The binder covered one face of a β-sheet in a bacterial spermidine synthase, or possibly one domain of it. This surface had leucines at its centre, polar and aromatic side chains around them, and the target's N-terminus at one edge.

Target sequence: MKAQIYNWHGWCGETEPDRLRAYYLEALAACGFKVLRIAEHYFTPQGYTALFLLAESHFAIHTFPEHSRTYLELSSCVPLPFARFTADFTADTTPNP

Starting minibinder, 80 residues: NVRESPAYKKFEQGVKEQFEIMREFARKAVRAGDVERLEKVYLNVRALGRTPKNFGLSDSVLNVAEALLEEIERMLEAMQ

The two are predicted to dock like this:
């Protein structure tokens, strides 16, 4: 198989779903990804999962508010946008109060 | 338990719709004769369908992903 897939994961401190969704919509577009669909779920009593379908990639958000952190994944078959995303990522995305 | 809620089932339907979009990407790659593009769709479907990344998606969703992988494998075989 000639195609390759690149995998990345990371953690950040932001747990608010609306902030995460808005931030990563913008961050992914800035890296050259095209977000096609978002499927999302708000868990009871807490937690949020989102799955972003990109053209040749996907991005996932899983929040753990009880631990004040969020798990992020990016899997991509397009190396340049992937490299931009990983280079620009910062774990400290939580705004100061 | 969590997977039993109506809201979670709606989420899973959204994921299944994403697989349908990727199926159309696979069909477009076949029509274009673009083996590498089809291979990229295969890799993305496989990555998306893995349970650790999806926080415990149901067997129903995982079966959709597996069926799509098998379909793409047949497409790849027919092109080679």
């Amino acid at each position: 198989m000639k195609a390759q897939i690149y995998n990345w994961h990371g953690w950040c401190g932001e747990t608010e779903p609306d902030r995460l969704r808005a931030y990563y919509l913008e961050a992914l577009a800035a890296c050259g990804f095209k977000v096609l669909r978002i499927a999302e779920h708000y868990f009871t009593p807490q937690g949020y999962t989102a799955l972003f379908l990109l053209a040749e990639s996907h991005f996932a958000i899983h929040t753990f508010p009880e631990h004040s952190r969020t798990y992020l994944e990016l899997s991509s078959c397009v190396p340049l946008p992937f490299a931009r995303f990983t280079a620009d990522f910062t774990a400290d995305t939580t705004p100061n109060p | 338990n969590v997977r039993e809620s109506p809201a979670y089932k709606k989420f899973e339907q959204g994921v299944k719709e994403q697989f349908e979009i990727m199926r159309e990407f696979a069909r477009k790659a076949v029509r274009a004769g673009d083996v590498e593009r089809l291979e990229k769709v295969y890799l993305n479907v496989r990555a998306l369908g893995r349970t650790p990344k999806n926080f415990g998606l149901s067997d129903s969703v995982l079966n959709v992903a597996e069926a799509l992988l098998e379909e793409i494998e047949r497409m790849l075989e027919a092109m080679q």

The binder's first helix ran along target residues Leu36 to Phe43 and over Leu51 and Leu53. Its second met the target's N-terminus and the stretch from Glu56 to His62. All structures and changes in binding were computed, not measured. Each candidate carried one or two swaps and was compared with the working design, the best up to that point.

## Candidate 1: N44Q

Binder Asn44, in the second helix, touched target Glu56 and Ser57 and hydrogen-bonded to their backbone. With N44Q applied, predicted binding was maintained. The longer amide touched only Glu56 and lost the bonds, suggesting that they contributed little. The starting design was retained.

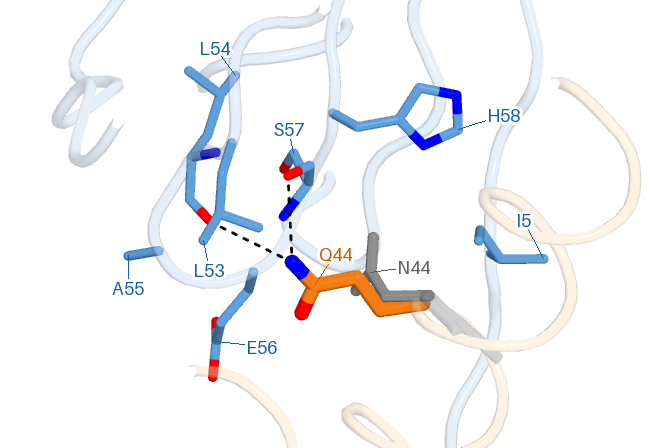
N44Q, with the old side chain gray, the new one orange, and target residues including Glu56 and Ser57 blue. Throughout, dashed lines are the polar contacts of just the one model drawn; the text follows the consensus of the predictions, so the two can differ.

## Candidate 2: F25W and L43V

Binder Phe25 lay against target Leu36 and Ala55, and binder Leu43 against target Met1, Ala3, Gln4 and Ile5. Together, F25W and L43V greatly worsened modelled binding and were dropped. Tryptophan exchanged Ala55 for target Leu53, while valine lost Gln4. Either the bulkier ring or thinner N-terminal packing could have been responsible.

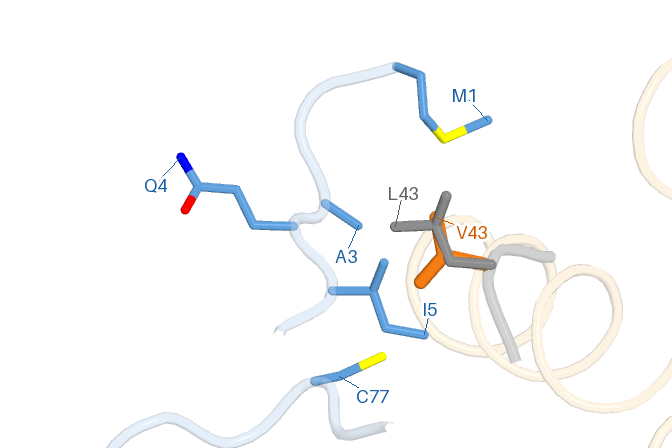
L43V beside target Met1, Ala3, Gln4 and Ile5.

## Candidate 3: V2L and E36M

Binder Val2, in a loop, touched target Phe43, and binder Glu36 touched target Ala3. When V2L and E36M were introduced, computed binding held steady, and neither was kept. Leucine only grazed target Thr44, while methionine added target Lys2. These peripheral sites appeared tolerant.

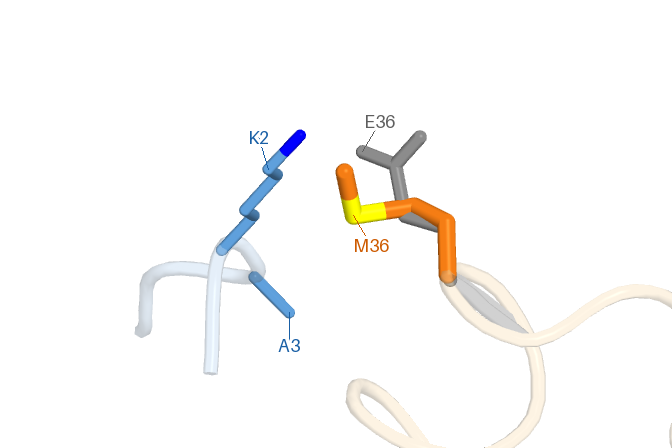
E36M beside target Lys2 and Ala3.

## Candidate 4: Y42F and L43F

Binder Tyr42 rested on target Met1, next to binder Leu43 on the target's N-terminal segment. Y42F and L43F weakened predicted binding sharply and were discarded. Phe42 made no lasting contact, and the binder's new Phe43 reached only target Ala3 and Ile5. Reduced packing on Met1, to which both swaps contributed, was a plausible cause.

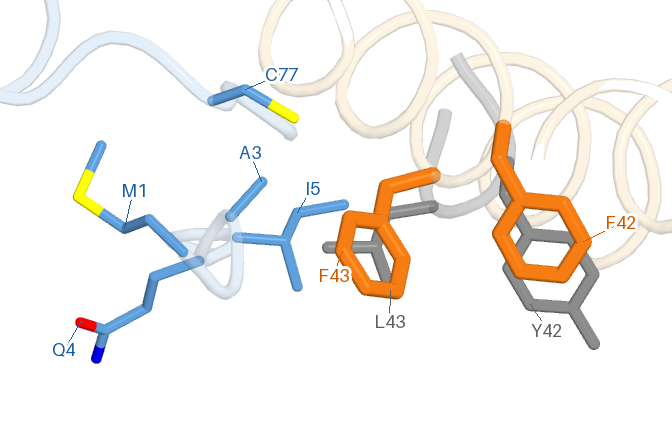
L43F and Y42F near target Met1, Ala3 and Ile5.

## Candidate 5: G14E and N44Q

Binder Gly14, in the first helix, scarcely reached target Ala39, while binder Asn44 bonded to the backbone of target Glu56 and Ser57. With G14E and N44Q applied, predicted binding was enhanced, and this became the working design. Glutamate packed against Ala39, and glutamine bonded to the backbone of target Leu54 and Ser57. Since N44Q alone had been neutral, G14E made the difference, at least alongside it, perhaps by adding contact and replacing a flexible glycine within a helix.

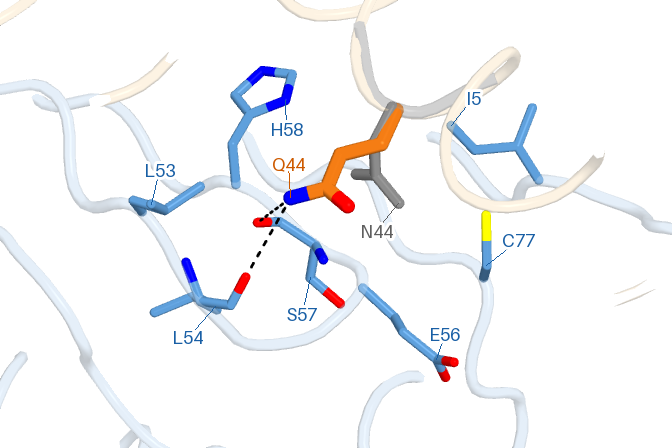
N44Q near target Leu54, Glu56 and Ser57.

## Candidate 6: M22L

Binder Met22, in the first helix, leaned on target Leu53. M22L left modelled binding essentially alone and was not adopted. Leucine preserved the contact, so either hydrophobic side chain seemed adequate. A new salt bridge from binder Arg37 to target Glu56 brought no evident benefit.

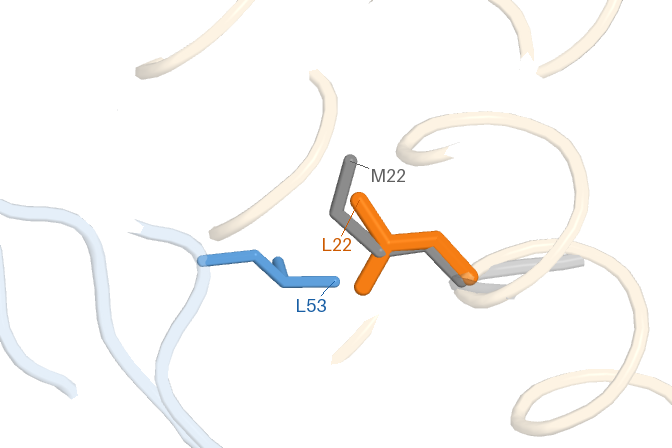
M22L beside target Leu53.

## Candidate 7: Y8F and Q18F

Binder Tyr8 touched target His41, while binder Gln18 met target Arg37 and Leu53 and bonded to the Leu51 backbone. Introducing Y8F and Q18F gave tighter computed binding, and both were carried forward. Phe8 touched target His41 and Phe43, and Phe18 spread over target Arg37, Ile38, Ala39, Leu51 and Leu53. Covering this largely nonpolar patch probably outweighed the lost hydrogen bond, although neither swap was tested alone.

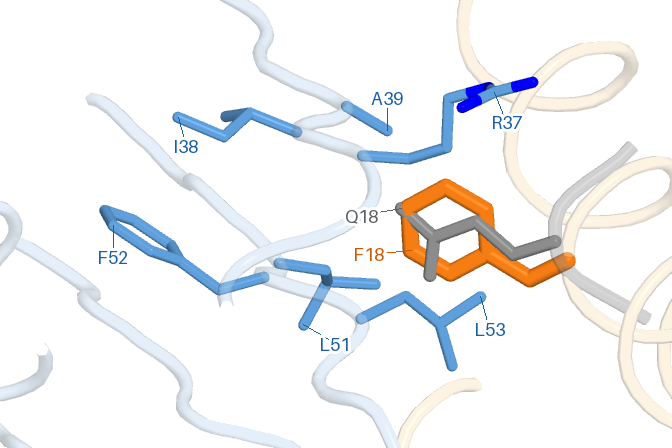
Q18F against target Arg37, Ile38, Ala39, Leu51 and Leu53.

## Candidate 8: F11W and L48Y

Binder Phe11 covered target Ala39, Glu40 and His41, and binder Leu48 touched target His58. F11W and L48Y weakened predicted binding and were rejected. Both larger residues gained contacts, including backbone hydrogen bonds from tryptophan to Ala39 and from tyrosine to target Phe52 and Leu53. The contacts did not explain the decline.

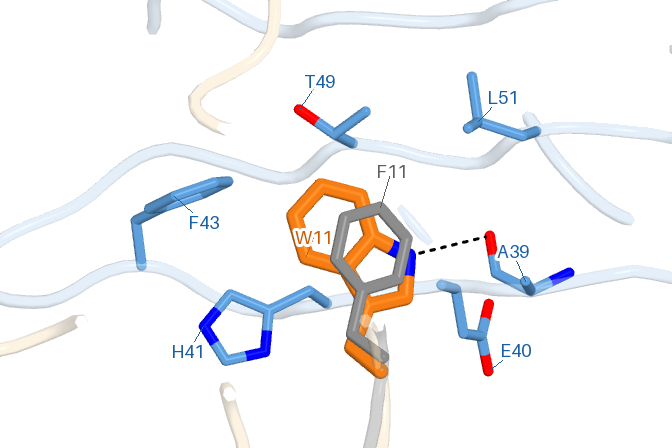
F11W near target Ala39, Glu40, His41 and Phe43.

## Candidate 9: F18Y and F55S

Binder Phe18 occupied the central patch, and binder Phe55, in the second helix, touched target His62. With F18Y and F55S applied, modelled binding was greatly reduced, and both were abandoned. Tyrosine shifted to target Leu53 and Leu54, bonding to the latter's backbone, while serine made no stable contact. Binder Val15, Ile21 and Met22 also lost contacts with the target's central leucines. The hydroxyl may have displaced the ring, but removing Phe55 could have mattered as much.

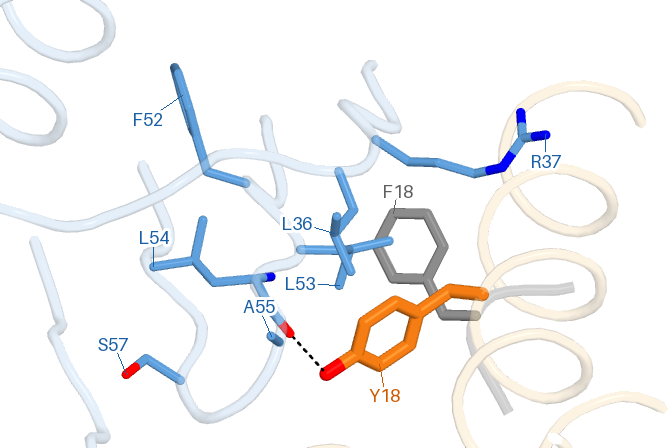
F18Y near target Leu53 and Leu54.

## Candidate 10: K40Y

Binder Lys40, in the second helix, lay against target Cys77. K40Y worsened computed binding and was set aside. Tyrosine kept Cys77 and added target Ala3, but binder Glu39 lost its bond to the backbone of target Lys2. The rigid ring may have disturbed this edge, or the positive charge may have been useful.

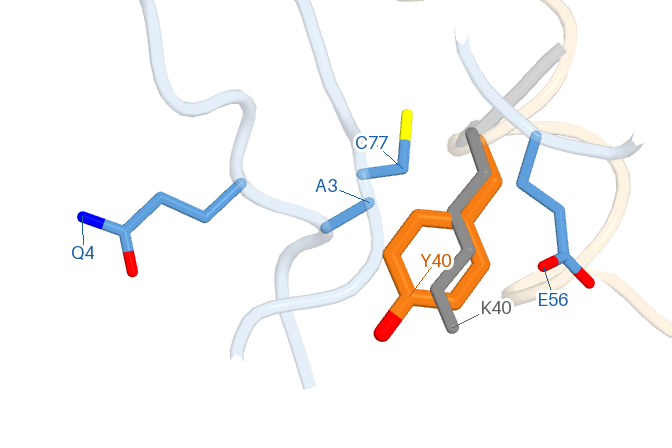
K40Y beside target Ala3 and Cys77.

## Candidate 11: V15L and F25Y

In the binder's first helix, Val15 touched target Leu51 and Phe25 touched target Leu36. When V15L and F25Y were introduced, predicted binding loosened, so neither was kept. Both contacts survived, and tyrosine added target Ala55, leaving no clear structural explanation.

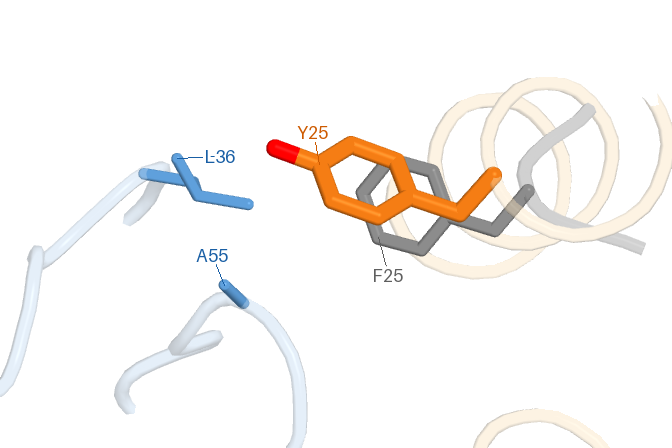
F25Y beside target Leu36 and Ala55.

## Candidate 12: V35R and Q44N

Binder Val35 had no persistent target contact, and binder Gln44 touched target Glu56. V35R and Q44N left modelled binding much as it was and were not adopted. Arginine also stayed clear of the target, while asparagine bonded to target His58 and the Ser57 backbone. Either amide apparently suited this polar site.

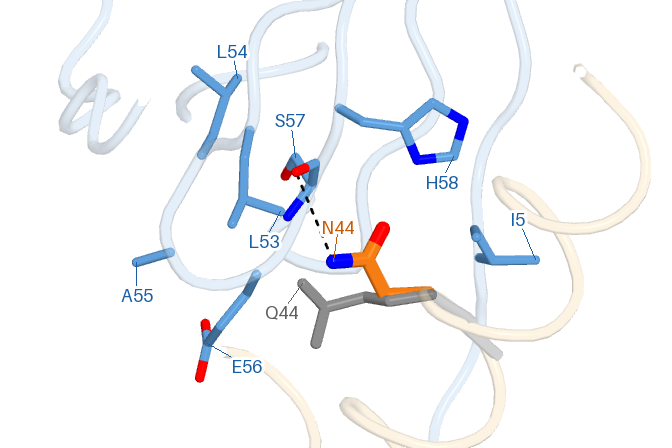
Q44N near target Glu56, Ser57 and His58.

## Candidate 13: F8Y and F18M

Binder Phe8 met target His41 and Phe43, while binder Phe18 spanned the central patch. With F8Y and F18M applied, computed binding was maintained, and the working design stood. Both replacements kept the same partners, suggesting that a flexible nonpolar chain could substitute for the ring at position 18.

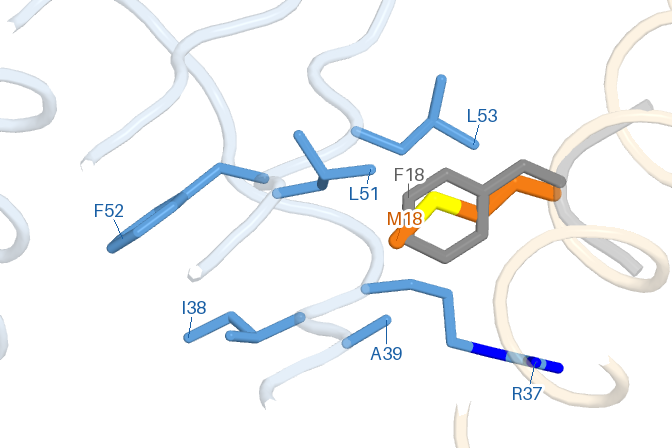
F18M against target Arg37, Ala39, Leu51 and Leu53.

## Candidate 14: P52A

Binder Pro52 sat in the second helix without a lasting target contact. P52A improved predicted binding and entered the working design. Alanine likewise stayed off the target, but binder Glu36 regained target Ala3, binder Leu48 reached target Leu51, and binder Thr51 hydrogen-bonded to target His58. Proline lacks the backbone amide hydrogen that helices use, so its removal probably let this helix settle against the sheet.

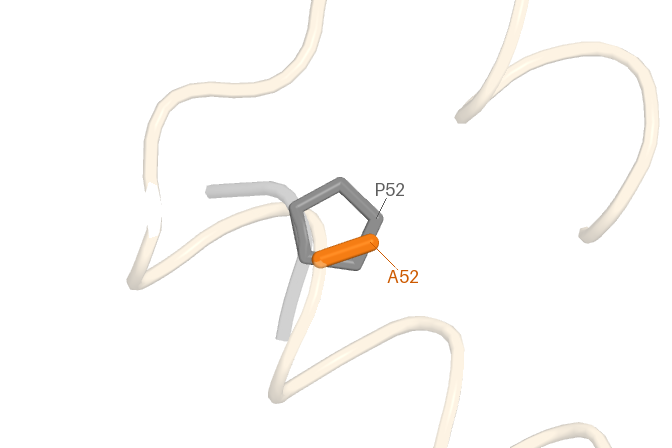
P52A, with no target residue close enough to be drawn.

## Candidate 15: F18L and A47S

Binder Phe18 covered the central patch, while binder Ala47 brushed target Ile5, His58 and Ser75. Introducing F18L and A47S produced steady modelled binding, and neither was retained. Leucine touched only target Arg37 and Leu53, and serine hydrogen-bonded to Ser75. New polar contacts, including a salt bridge from binder Glu17 to target Arg37, may have offset the reduced packing.

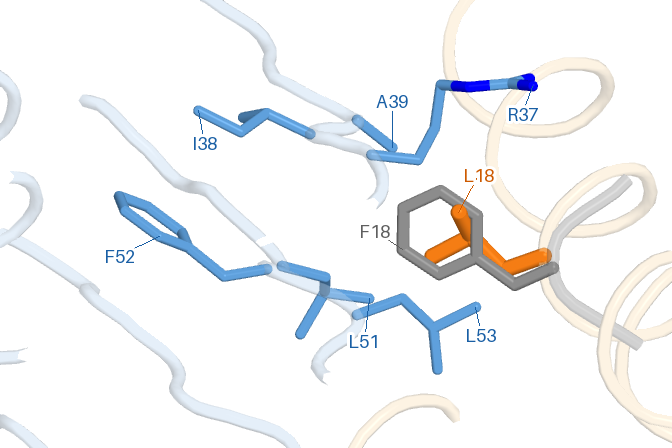
F18L near target Arg37 and Leu53.

## Candidate 16: A7V and F18L

Binder Ala7 grazed target His41, and binder Phe18 lay across the central patch. A7V and F18L left computed binding about the same and were not carried forward. Valine packed against His41, and leucine against target Arg37, Ala39 and Leu53. Leucine again seemed sufficient, although valine might have masked a small cost.

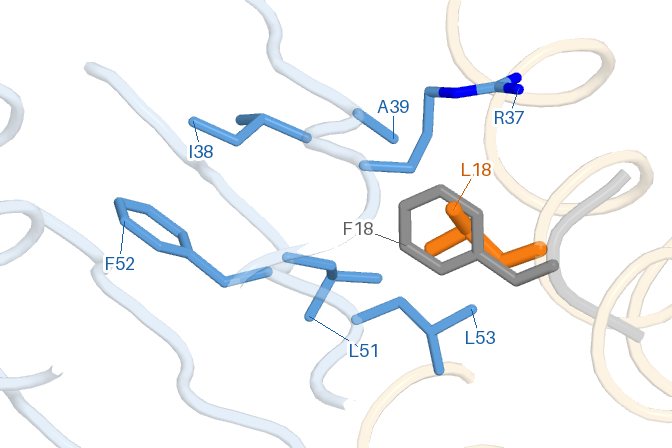
F18L beside target Arg37, Ala39 and Leu53.

## Candidate 17: F8Y and Q44N

Binder Phe8 touched target His41 and Phe43, and binder Gln44 bonded to the backbone of target Leu54 and Ser57. With F8Y and Q44N applied, predicted binding was preserved, and the working design remained. Tyrosine kept the ring's partners, while asparagine bonded instead to the backbone of target Glu56. The precise backbone partner appeared unimportant.

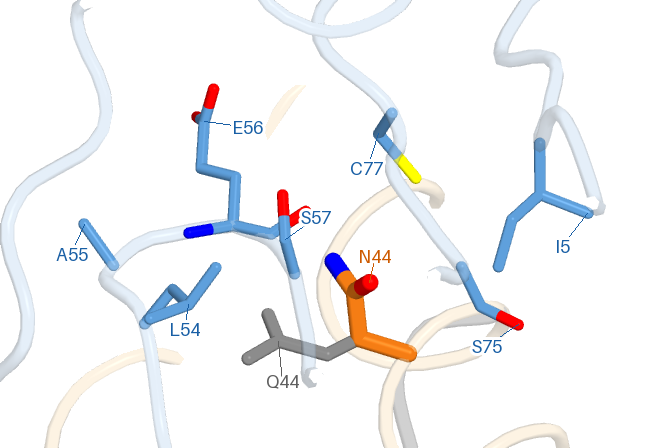
Q44N near target Leu54, Glu56 and Ser57.

## Candidate 18: F18R

Binder Phe18 contacted target Arg37, Ile38, Ala39, Leu51 and Leu53. F18R worsened modelled binding and was rejected. Arginine retained only Leu53 and bonded to the backbone of target Leu54, while binder Val15 and Ile21 lost their packing. A positive charge was probably ill suited to a nonpolar patch bordered by target Arg37.

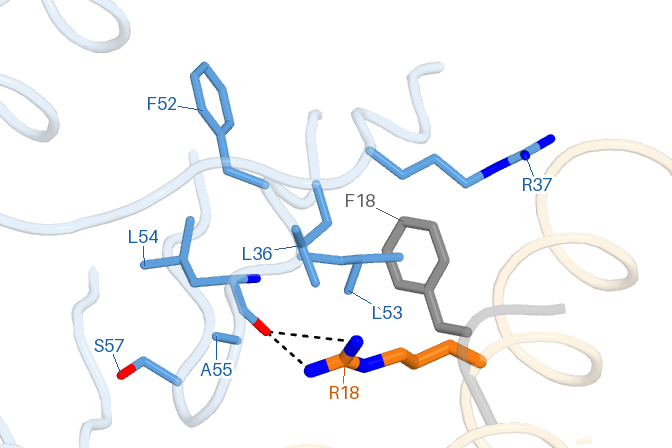
F18R near target Arg37, Leu53 and Leu54.

## Candidate 19: F8Y and F18L

Binder Phe8 rested on target His41 and Phe43, and binder Phe18 on the central patch. When F8Y and F18L were introduced, computed binding stayed level, and neither was adopted. Tyrosine preserved its contacts, and leucine touched target Arg37, Ala39 and Leu53. A new bond from binder Glu14 to the backbone of target Glu40 may have compensated for the smaller side chain.

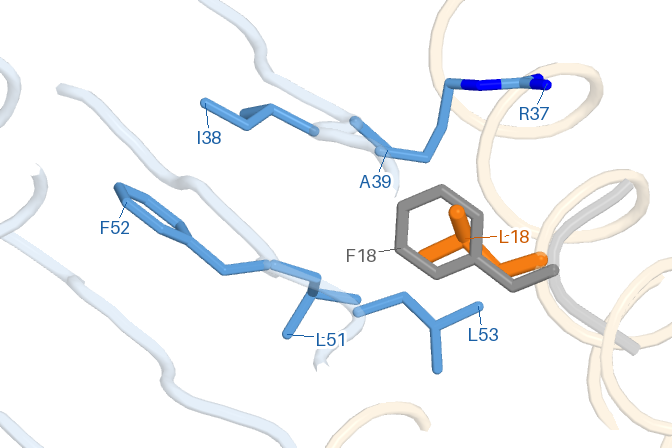
F18L against target Arg37, Ala39 and Leu53.

## The final design and the target's preferences

The best design was candidate 14, which carried Y8F, G14E, Q18F, N44Q and P52A. It was predicted to bind far better than the starting design, with a confidently modelled interface.

Final sequence: NVRESPAFKKFEQEVKEFFEIMREFARKAVRAGDVERLEKVYLQVRALGRTAKNFGLSDSVLNVAEALLEEIERMLEAMQ

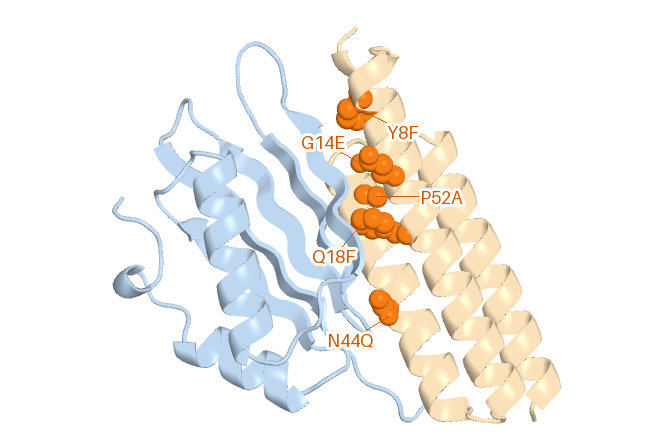
The final complex, with the target pale blue, the binder pale orange, and side chains differing from the start shown as orange spheres.

The predictions favored a nonpolar first-helix face, formed by binder Phe8, Phe11, Val15, Phe18, Ile21, Met22 and Phe25. Position 18, over target Leu51 and Leu53, called for a hydrophobic residue: phenylalanine served, as did methionine or leucine in paired swaps. Position 8 accepted phenylalanine or tyrosine, position 22 accepted methionine or leucine, and glutamate was preferred to glycine at 14.

In the binder's second helix, the favored arrangement placed Glu39, Tyr42 and Leu43 on the target's N-terminus, either amide at 44 near target Glu56, Leu48 and Thr51 by target His58, and Phe55 over the sheet around target His62. Alanine was preferred to proline at 52.

The predictions argued directly against arginine at binder position 18 and tyrosine at 40. They also disfavored the pairs F25W with L43V, Y42F with L43F, F11W with L48Y, F18Y with F55S, and V15L with F25Y, without showing which member was responsible. Overall, they rewarded nonpolar cover of the central patch and helix-compatible residues more than extra bulk or hydrogen bonds at sites already packed.